Changes to a minibinder against an Amycolatopsis tail assembly chaperone

The target was a tail assembly chaperone from Amycolatopsis, or possibly one domain of it.

Target sequence: MTNTYSLDSLKADLDKEFAPLKLEVAGEELVLRNLMRVGEKDREAVLGALKAVEALNIDEENTSPEDISVLARHIETILVIVTANGKGQKLADAVNGDVALSMRIVELWVEATQPGEAENSPA

Starting minibinder sequence: NKLKEVEEAYERFMDYKEKVAGKELTFFETVKYYTYKLLYQIAKIFYLEEERERERERERENN

Predicted complex (target, then binder):
Amino acid sequence: MTNTYSLDSLKADLDKEFAPLKLEVAGEELVLRNLMRVGEKDREAVLGALKAVEALNIDEENTSPEDISVLARHIETILVIVTANGKGQKLADAVNGDVALSMRIVELWVEATQPGEAENSPA
Amino acid sequence: NKLKEVEEAYERFMDYKEKVAGKELTFFETVKYYTYKLLYQIAKIFYLEEERERERERERENN
């Protein structure tokens, strides 16, 4: 009995340890989920978007503004996938192709999803 | 400053790349690796486009 836990209290603990990134967008708080809290299907989609970037073989010496747009679309895809409650498109619409903004958001997101190694959570 | 952004993104990516060198990456390590790489690539292209714009301005002044 002394080790009985509620599911809600365990979820609250995980939200502290694996905190999401929260953004206020047009008066609404959008939640970009921590990777520890993302299901397998969405995790595969995130990896797919990242690996598609590798297949592009962008030539640094012959870049163009089109290359920026192509790469930024993959950032947008990741942000849409990880945004909770089906609100990814609202976030994408608000960013509206602003590459620097999307870069800043994904940077904040990946830093917020820096959990301890998956090998151990000795909490 | 776009050059500073490139330098920060480069250092962050290369530090992580060295940390995980020779390892099989977990899912989280894989996402982090490729996200840092992607951010570096974009920051670099932004910087290179800014340098090309300065070159065009100098050419306009000479024409």

All structures and binding outcomes here were computed, and none was measured in an experiment.

1. The first round made the change I42G in the binder's second helix, where the isoleucine had rested against target L71, I75 and M103. This was predicted to be beneficial, and the design became the baseline. Glycine only grazed L71 and M103, while binder Y34 gained contacts with target L47 and K51, and binder R12 lost its salt bridge to target E111. Glycine usually costs both packing and helix stability, so one inference is that isoleucine had fitted awkwardly and its removal let the helix settle.

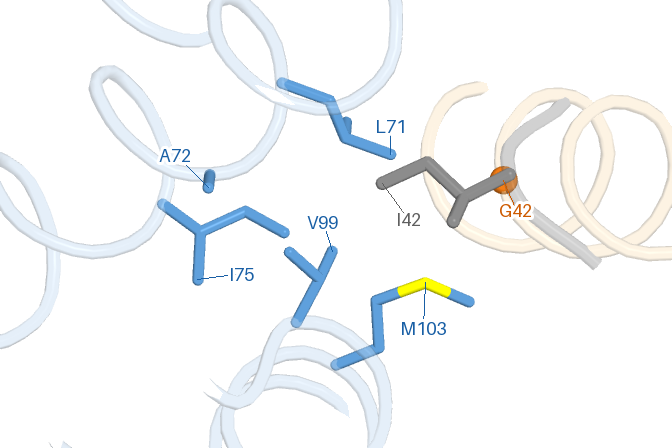
I42G near target L71, I75 and M103, with the old side chain in gray, the new residue in orange and target residues in blue. The close-ups each come from a single predicted structure, whose polar contacts are dashed; the text follows the consensus of the predictions, so the two can differ.

2. Next came E49L, farther along the same helix, at a glutamate that had touched target I68. The change was predicted to strengthen binding and was carried forward with G42. Leucine kept the I68 contact and added target T63, S64 and P65, and binder F46 also reached I68. The hydrogen bond from binder R52 to target T63 moved to that residue's backbone. A nonpolar side chain probably suited the surface around P65 and I68 better than a carboxylate, which is costly to take out of water.

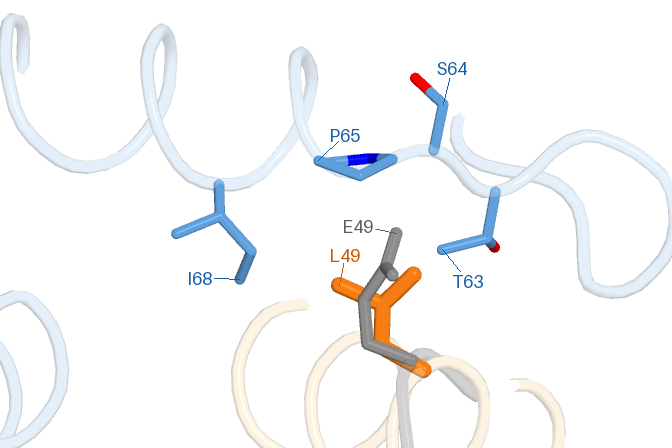
E49L beside target T63, S64, P65 and I68.

3. R52L replaced the binder arginine that had hydrogen-bonded to the backbone of T63, in a target loop. The variant was expected to be a much weaker binder, so R52 stayed. Leucine made only marginal contact with T63. Its side chain is shorter and cannot donate a hydrogen bond, so the change likely removed a tether between this end of the helix and the loop.

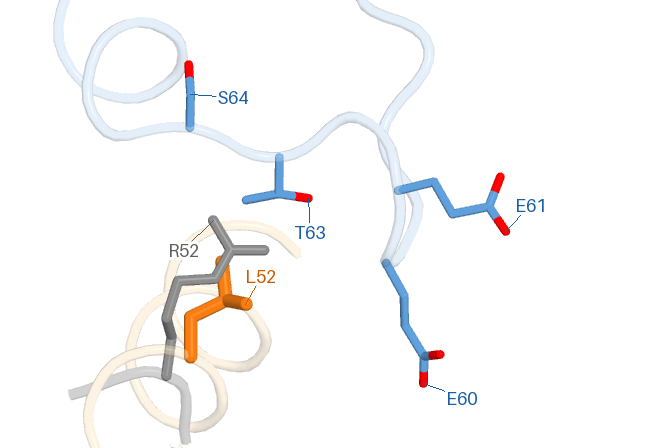
R52L with target loop residues E60, E61, T63 and S64.

4. G42W put tryptophan where the binder's glycine had scarcely reached target L71 and M103. It was predicted to be neutral, and the baseline kept glycine. The indole lay against target L71, V99, A100 and M103, but binder F27 and V31 lost their contacts with target L35 and W109, respectively. Local gains may have been offset by those distant losses. Since so large a residue was tolerated, size alone was unlikely to have been the trouble with isoleucine.

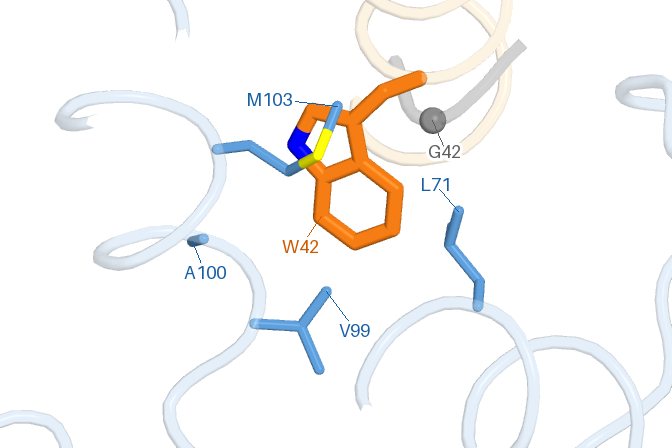
G42W among target L71, V99, A100 and M103.

5. Y34N changed a binder tyrosine that had stretched across L47, L50, K51 and E54 on a target helix. Predicted binding was about the same, and the change was not adopted. Asparagine touched only L50. The contacts did not explain why giving up so much packing cost so little, but the result suggested that the ring was dispensable in this baseline.

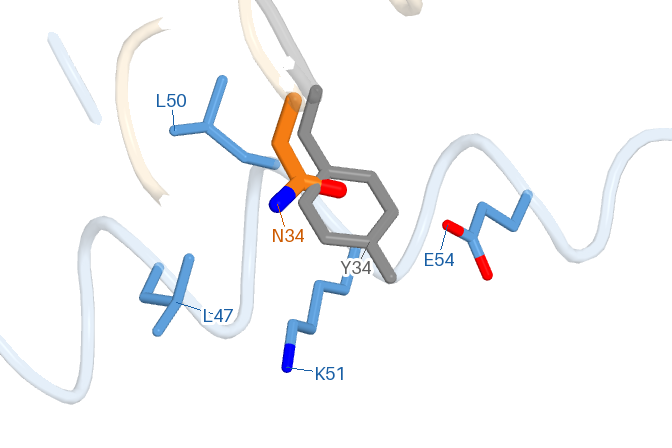
Y34N facing target L47, L50, K51 and E54.

6. K32E reversed the charge of a binder lysine that had lain against target V110 and Q114 and formed a salt bridge with target E117. This was predicted to be deleterious, and lysine was retained. Glutamate kept only the Q114 contact. Binder V31 also parted from target W109, and binder Y36 lost its hydrogen bond and packing with target E111. The lost contacts were a plausible cause, perhaps compounded by placing a negative charge near an acidic stretch of the target.

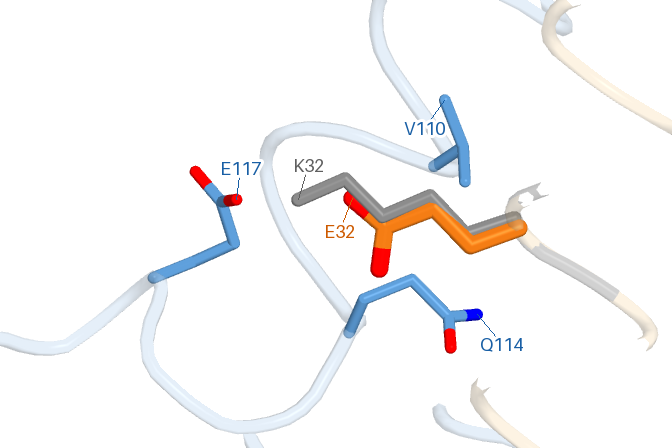
K32E next to target V110, Q114 and E117.

7. In this round, L38F was tried at a binder leucine nestled among target L50, V53, L71 and I75. The prediction was neutral, leaving the baseline as it was. Phenylalanine held all of those contacts and added target H74, while binder F27 lost target L47 and binder V31 lost target L50 and W109. The hydrophobic patch apparently had room for a ring, though at some cost to packing earlier in the helix.

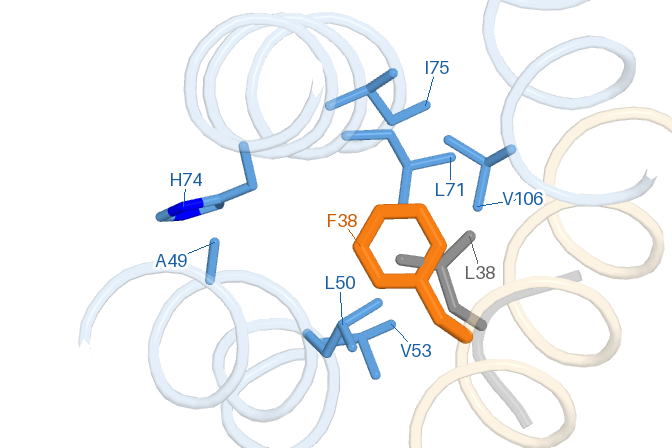
L38F surrounded by target L50, V53, L71, H74 and I75.

8. L48T placed a small polar residue where the binder's leucine had touched target E60 and T63. It was predicted neither to boost nor to diminish binding, and leucine stayed. Threonine met the same residues, and binder R52 gained a hydrogen bond to the E60 backbone. This position faced a polar loop and seemed not to need a large hydrophobic side chain.

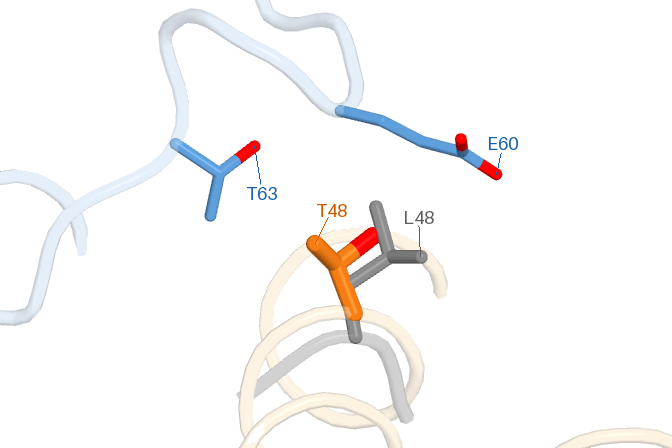
L48T alongside target E60 and T63.

9. G42V/L49E changed two binder positions together. The glycine had lightly brushed target L71 and M103, and the leucine had covered target T63, S64, P65 and I68. The pair was predicted to weaken binding greatly and was discarded. The binder shifted on the target, with valine touching M103 and glutamate finding no steady partner, and contacts from binder F27, V31 and Y36 were lost. Undoing the second round's change probably contributed, and valine may have shared isoleucine's awkward fit, but the two effects could not be separated.

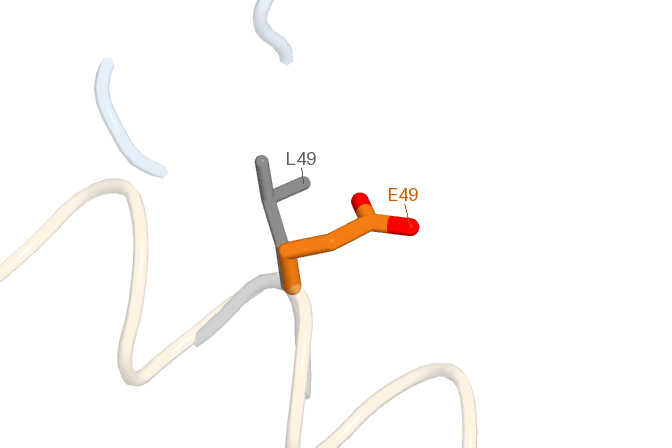
L49E, with the old binder laid onto the new pose and no target residue close enough to be drawn.

10. F28M/Q41R altered two well-separated sites on the binder's second helix. The phenylalanine had contacted target L35, M36 and P115, whereas the glutamine had hardly reached target V53 and I58. Together the changes were predicted to boost binding, and both joined G42 and L49 in the baseline. Methionine kept the ring's partners. Arginine hydrogen-bonded to the backbone of target V53 and L56 and lay along I58, while binder L48 gained a contact with I58 and binder R52 a hydrogen bond to the backbone of target E60. A firmer hold on this loop was a plausible reason, although neither change was tested alone.

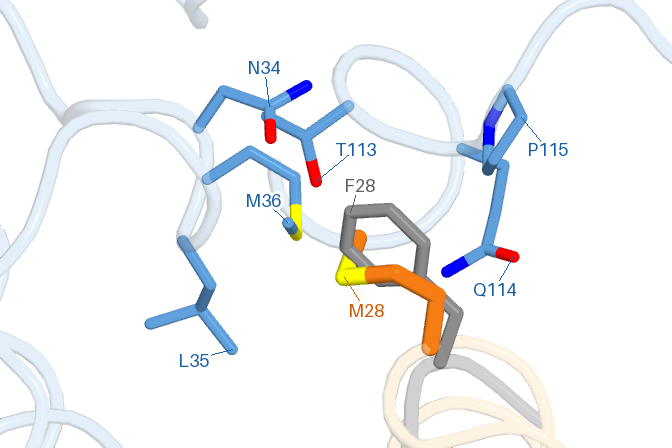
F28M near target L35, M36 and P115.

11. K32N shortened the binder lysine, which in this baseline touched target V110 and Q114 without the salt bridge to E117. A weaker binder was expected, so the change was dropped. Asparagine only skimmed V110. Despite some gains, including a salt bridge from binder R12 to target E111, binder Y36 lost its hydrogen bond to E111, and binder F27 and V31 lost target L35 and W109, respectively. Because an uncharged replacement also did poorly, repulsion could not be the whole story here; lysine's reach or positive charge probably mattered.

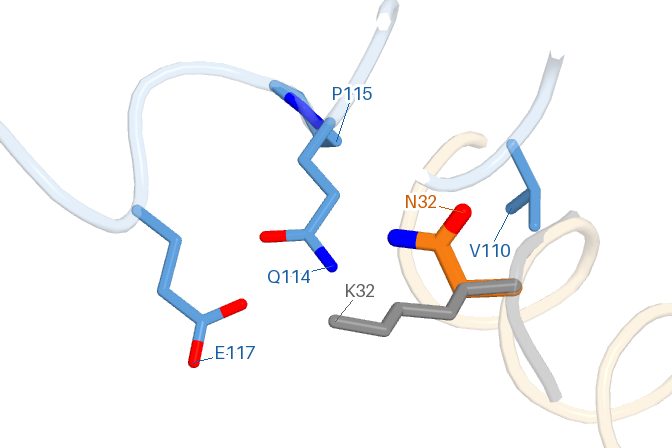
K32N with target V110, Q114, P115 and E117.

12. R52L was tried on the updated baseline, where the binder arginine bonded to the backbone of both target E60 and T63. It was predicted to diminish binding, and arginine was kept. Leucine scarcely reached either residue, and binder R41 lost its hydrogen bond to the backbone of target V53. The penalty was less severe than in round 3, but both results pointed to the value of a hydrogen-bond donor able to reach the loop.

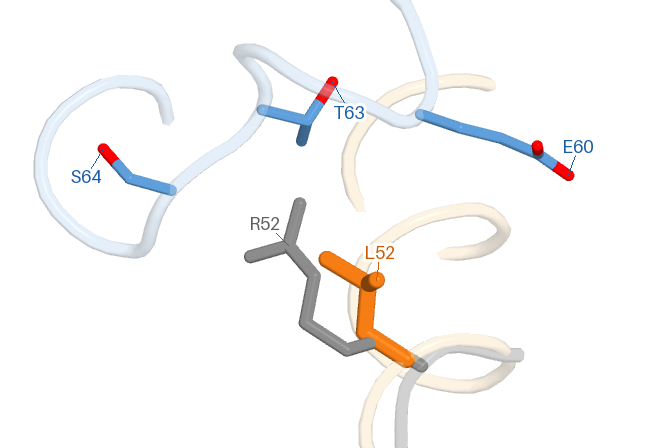
R52L beside target E60, T63 and S64.

13. G42I/K44L restored the binder's original isoleucine and replaced a nearby lysine. The glycine had made slight contact with target L71 and M103, and the lysine had leaned on target I58. This combination was predicted to be strongly deleterious, and the baseline stood. Isoleucine again met target L71, I75 and M103, and leucine touched target E60. The binder moved, however, losing the hydrogen bond from its R41 to target L56 and the contacts of its F27 and V31 with target L35 and W109. Isoleucine and valine both branch at the beta carbon, unlike glycine and tryptophan, so bulk close to the backbone at position 42 may have disturbed how the helix sat. A contribution from K44L could not be excluded.

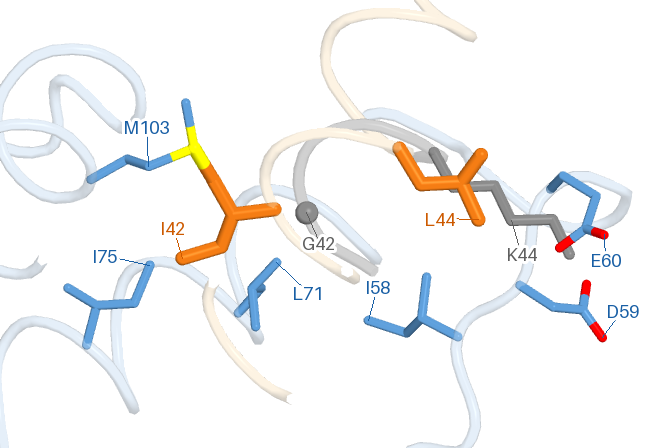
G42I/K44L with target I58, E60, L71, I75 and M103.

14. M28I exchanged one hydrophobic residue for another where the binder's methionine had contacted target L35, M36 and P115. Binding was predicted to weaken sharply, so methionine remained. Isoleucine kept L35 and M36 but lost P115. A few contacts formed elsewhere, while binder R41 and K44 both came away from target I58. Methionine and phenylalanine had each spanned the two target loops here, and the shorter, branched isoleucine probably could not.

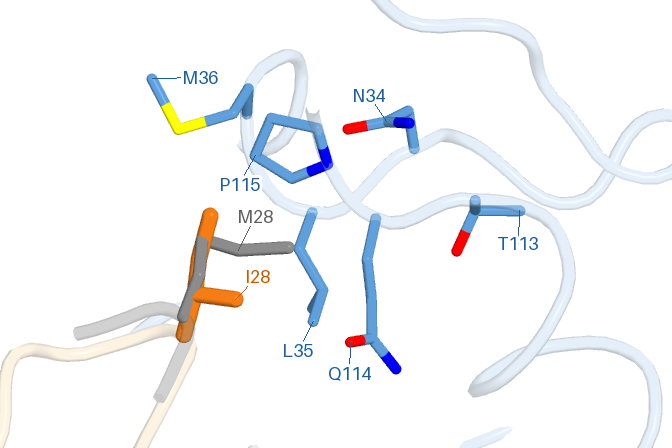
M28I near target L35, M36 and P115.

15. F46Y added a hydroxyl to a binder ring that had sat against target I68, V99 and M103. The variant was expected to be a weaker binder and was set aside. Tyrosine kept I68 and touched target A100, but lost V99 and M103. The polar group was likely a poor match for this hydrophobic patch and may have displaced the ring.

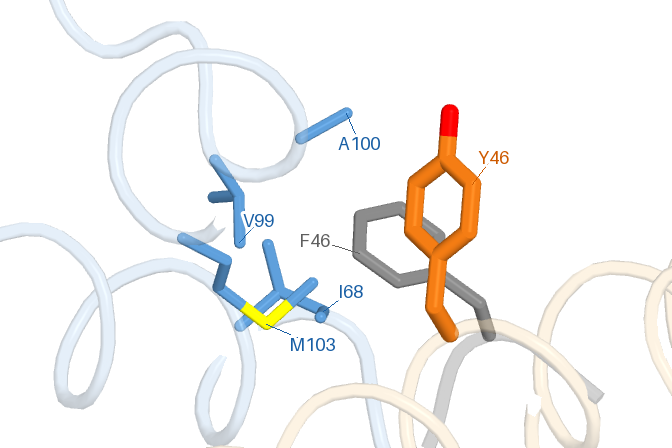
F46Y among target I68, V99, A100 and M103.

16. K32L put a nonpolar residue in place of the binder lysine that lay against target V110 and Q114. The change was predicted to be deleterious and was not kept. Leucine touched only Q114. Although binder Y36 picked up V110, binder F27, M28 and V31 lost target L35, P115 and W109, respectively. Acidic, polar and hydrophobic replacements had each lost or loosened this position's contact with V110, suggesting that it needed lysine's long chain, its charge, or both.

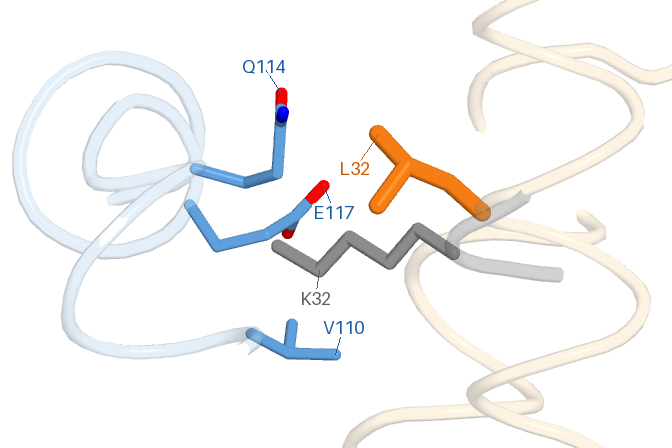
K32L next to target V110, Q114 and E117.

The best design overall was the baseline from round 10, carrying F28M/Q41R/I42G/E49L. It was expected to be a much stronger binder than the starting design, and its interface was modelled with confidence.

Final sequence: NKLKEVEEAYERFMDYKEKVAGKELTFMETVKYYTYKLLYRGAKIFYLLEERERERERERENN

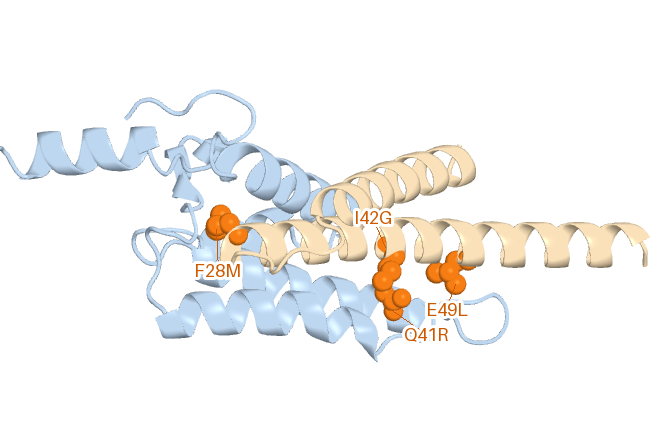
The whole final complex, with the target in pale blue, the binder in pale orange and the side chains that differ from the start as orange spheres.

The predictions favored one long binder helix with a hydrophobic face and polar anchors along its edges. Binder F27, M28 and V31 gathered around target L35, binder L38 met target V53, L71 and I75, and binder I45, F46 and L49 surrounded target I68. The preferred side chains were a long nonpolar one at 28 that reached target P115, phenylalanine over tyrosine at 46, and leucine over glutamate at 49. Glycine and tryptophan did about equally well at 42.

Among the binder's polar positions, the predictions favored lysine at 32 and arginine at 52, the latter bonding to the backbone of the target's loop. Arginine at 41 made similar bonds, though it was tested only together with M28. Binder R12 and K37 formed salt bridges with target E107 and E54, respectively, but were never varied. Binder positions 34, 38 and 48 each tolerated the one alternative tried. The changes to avoid, by these predictions, were isoleucine at 28, isoleucine and probably valine at 42, a hydroxyl on the ring at 46, leucine at 52, and glutamate, asparagine or leucine at 32.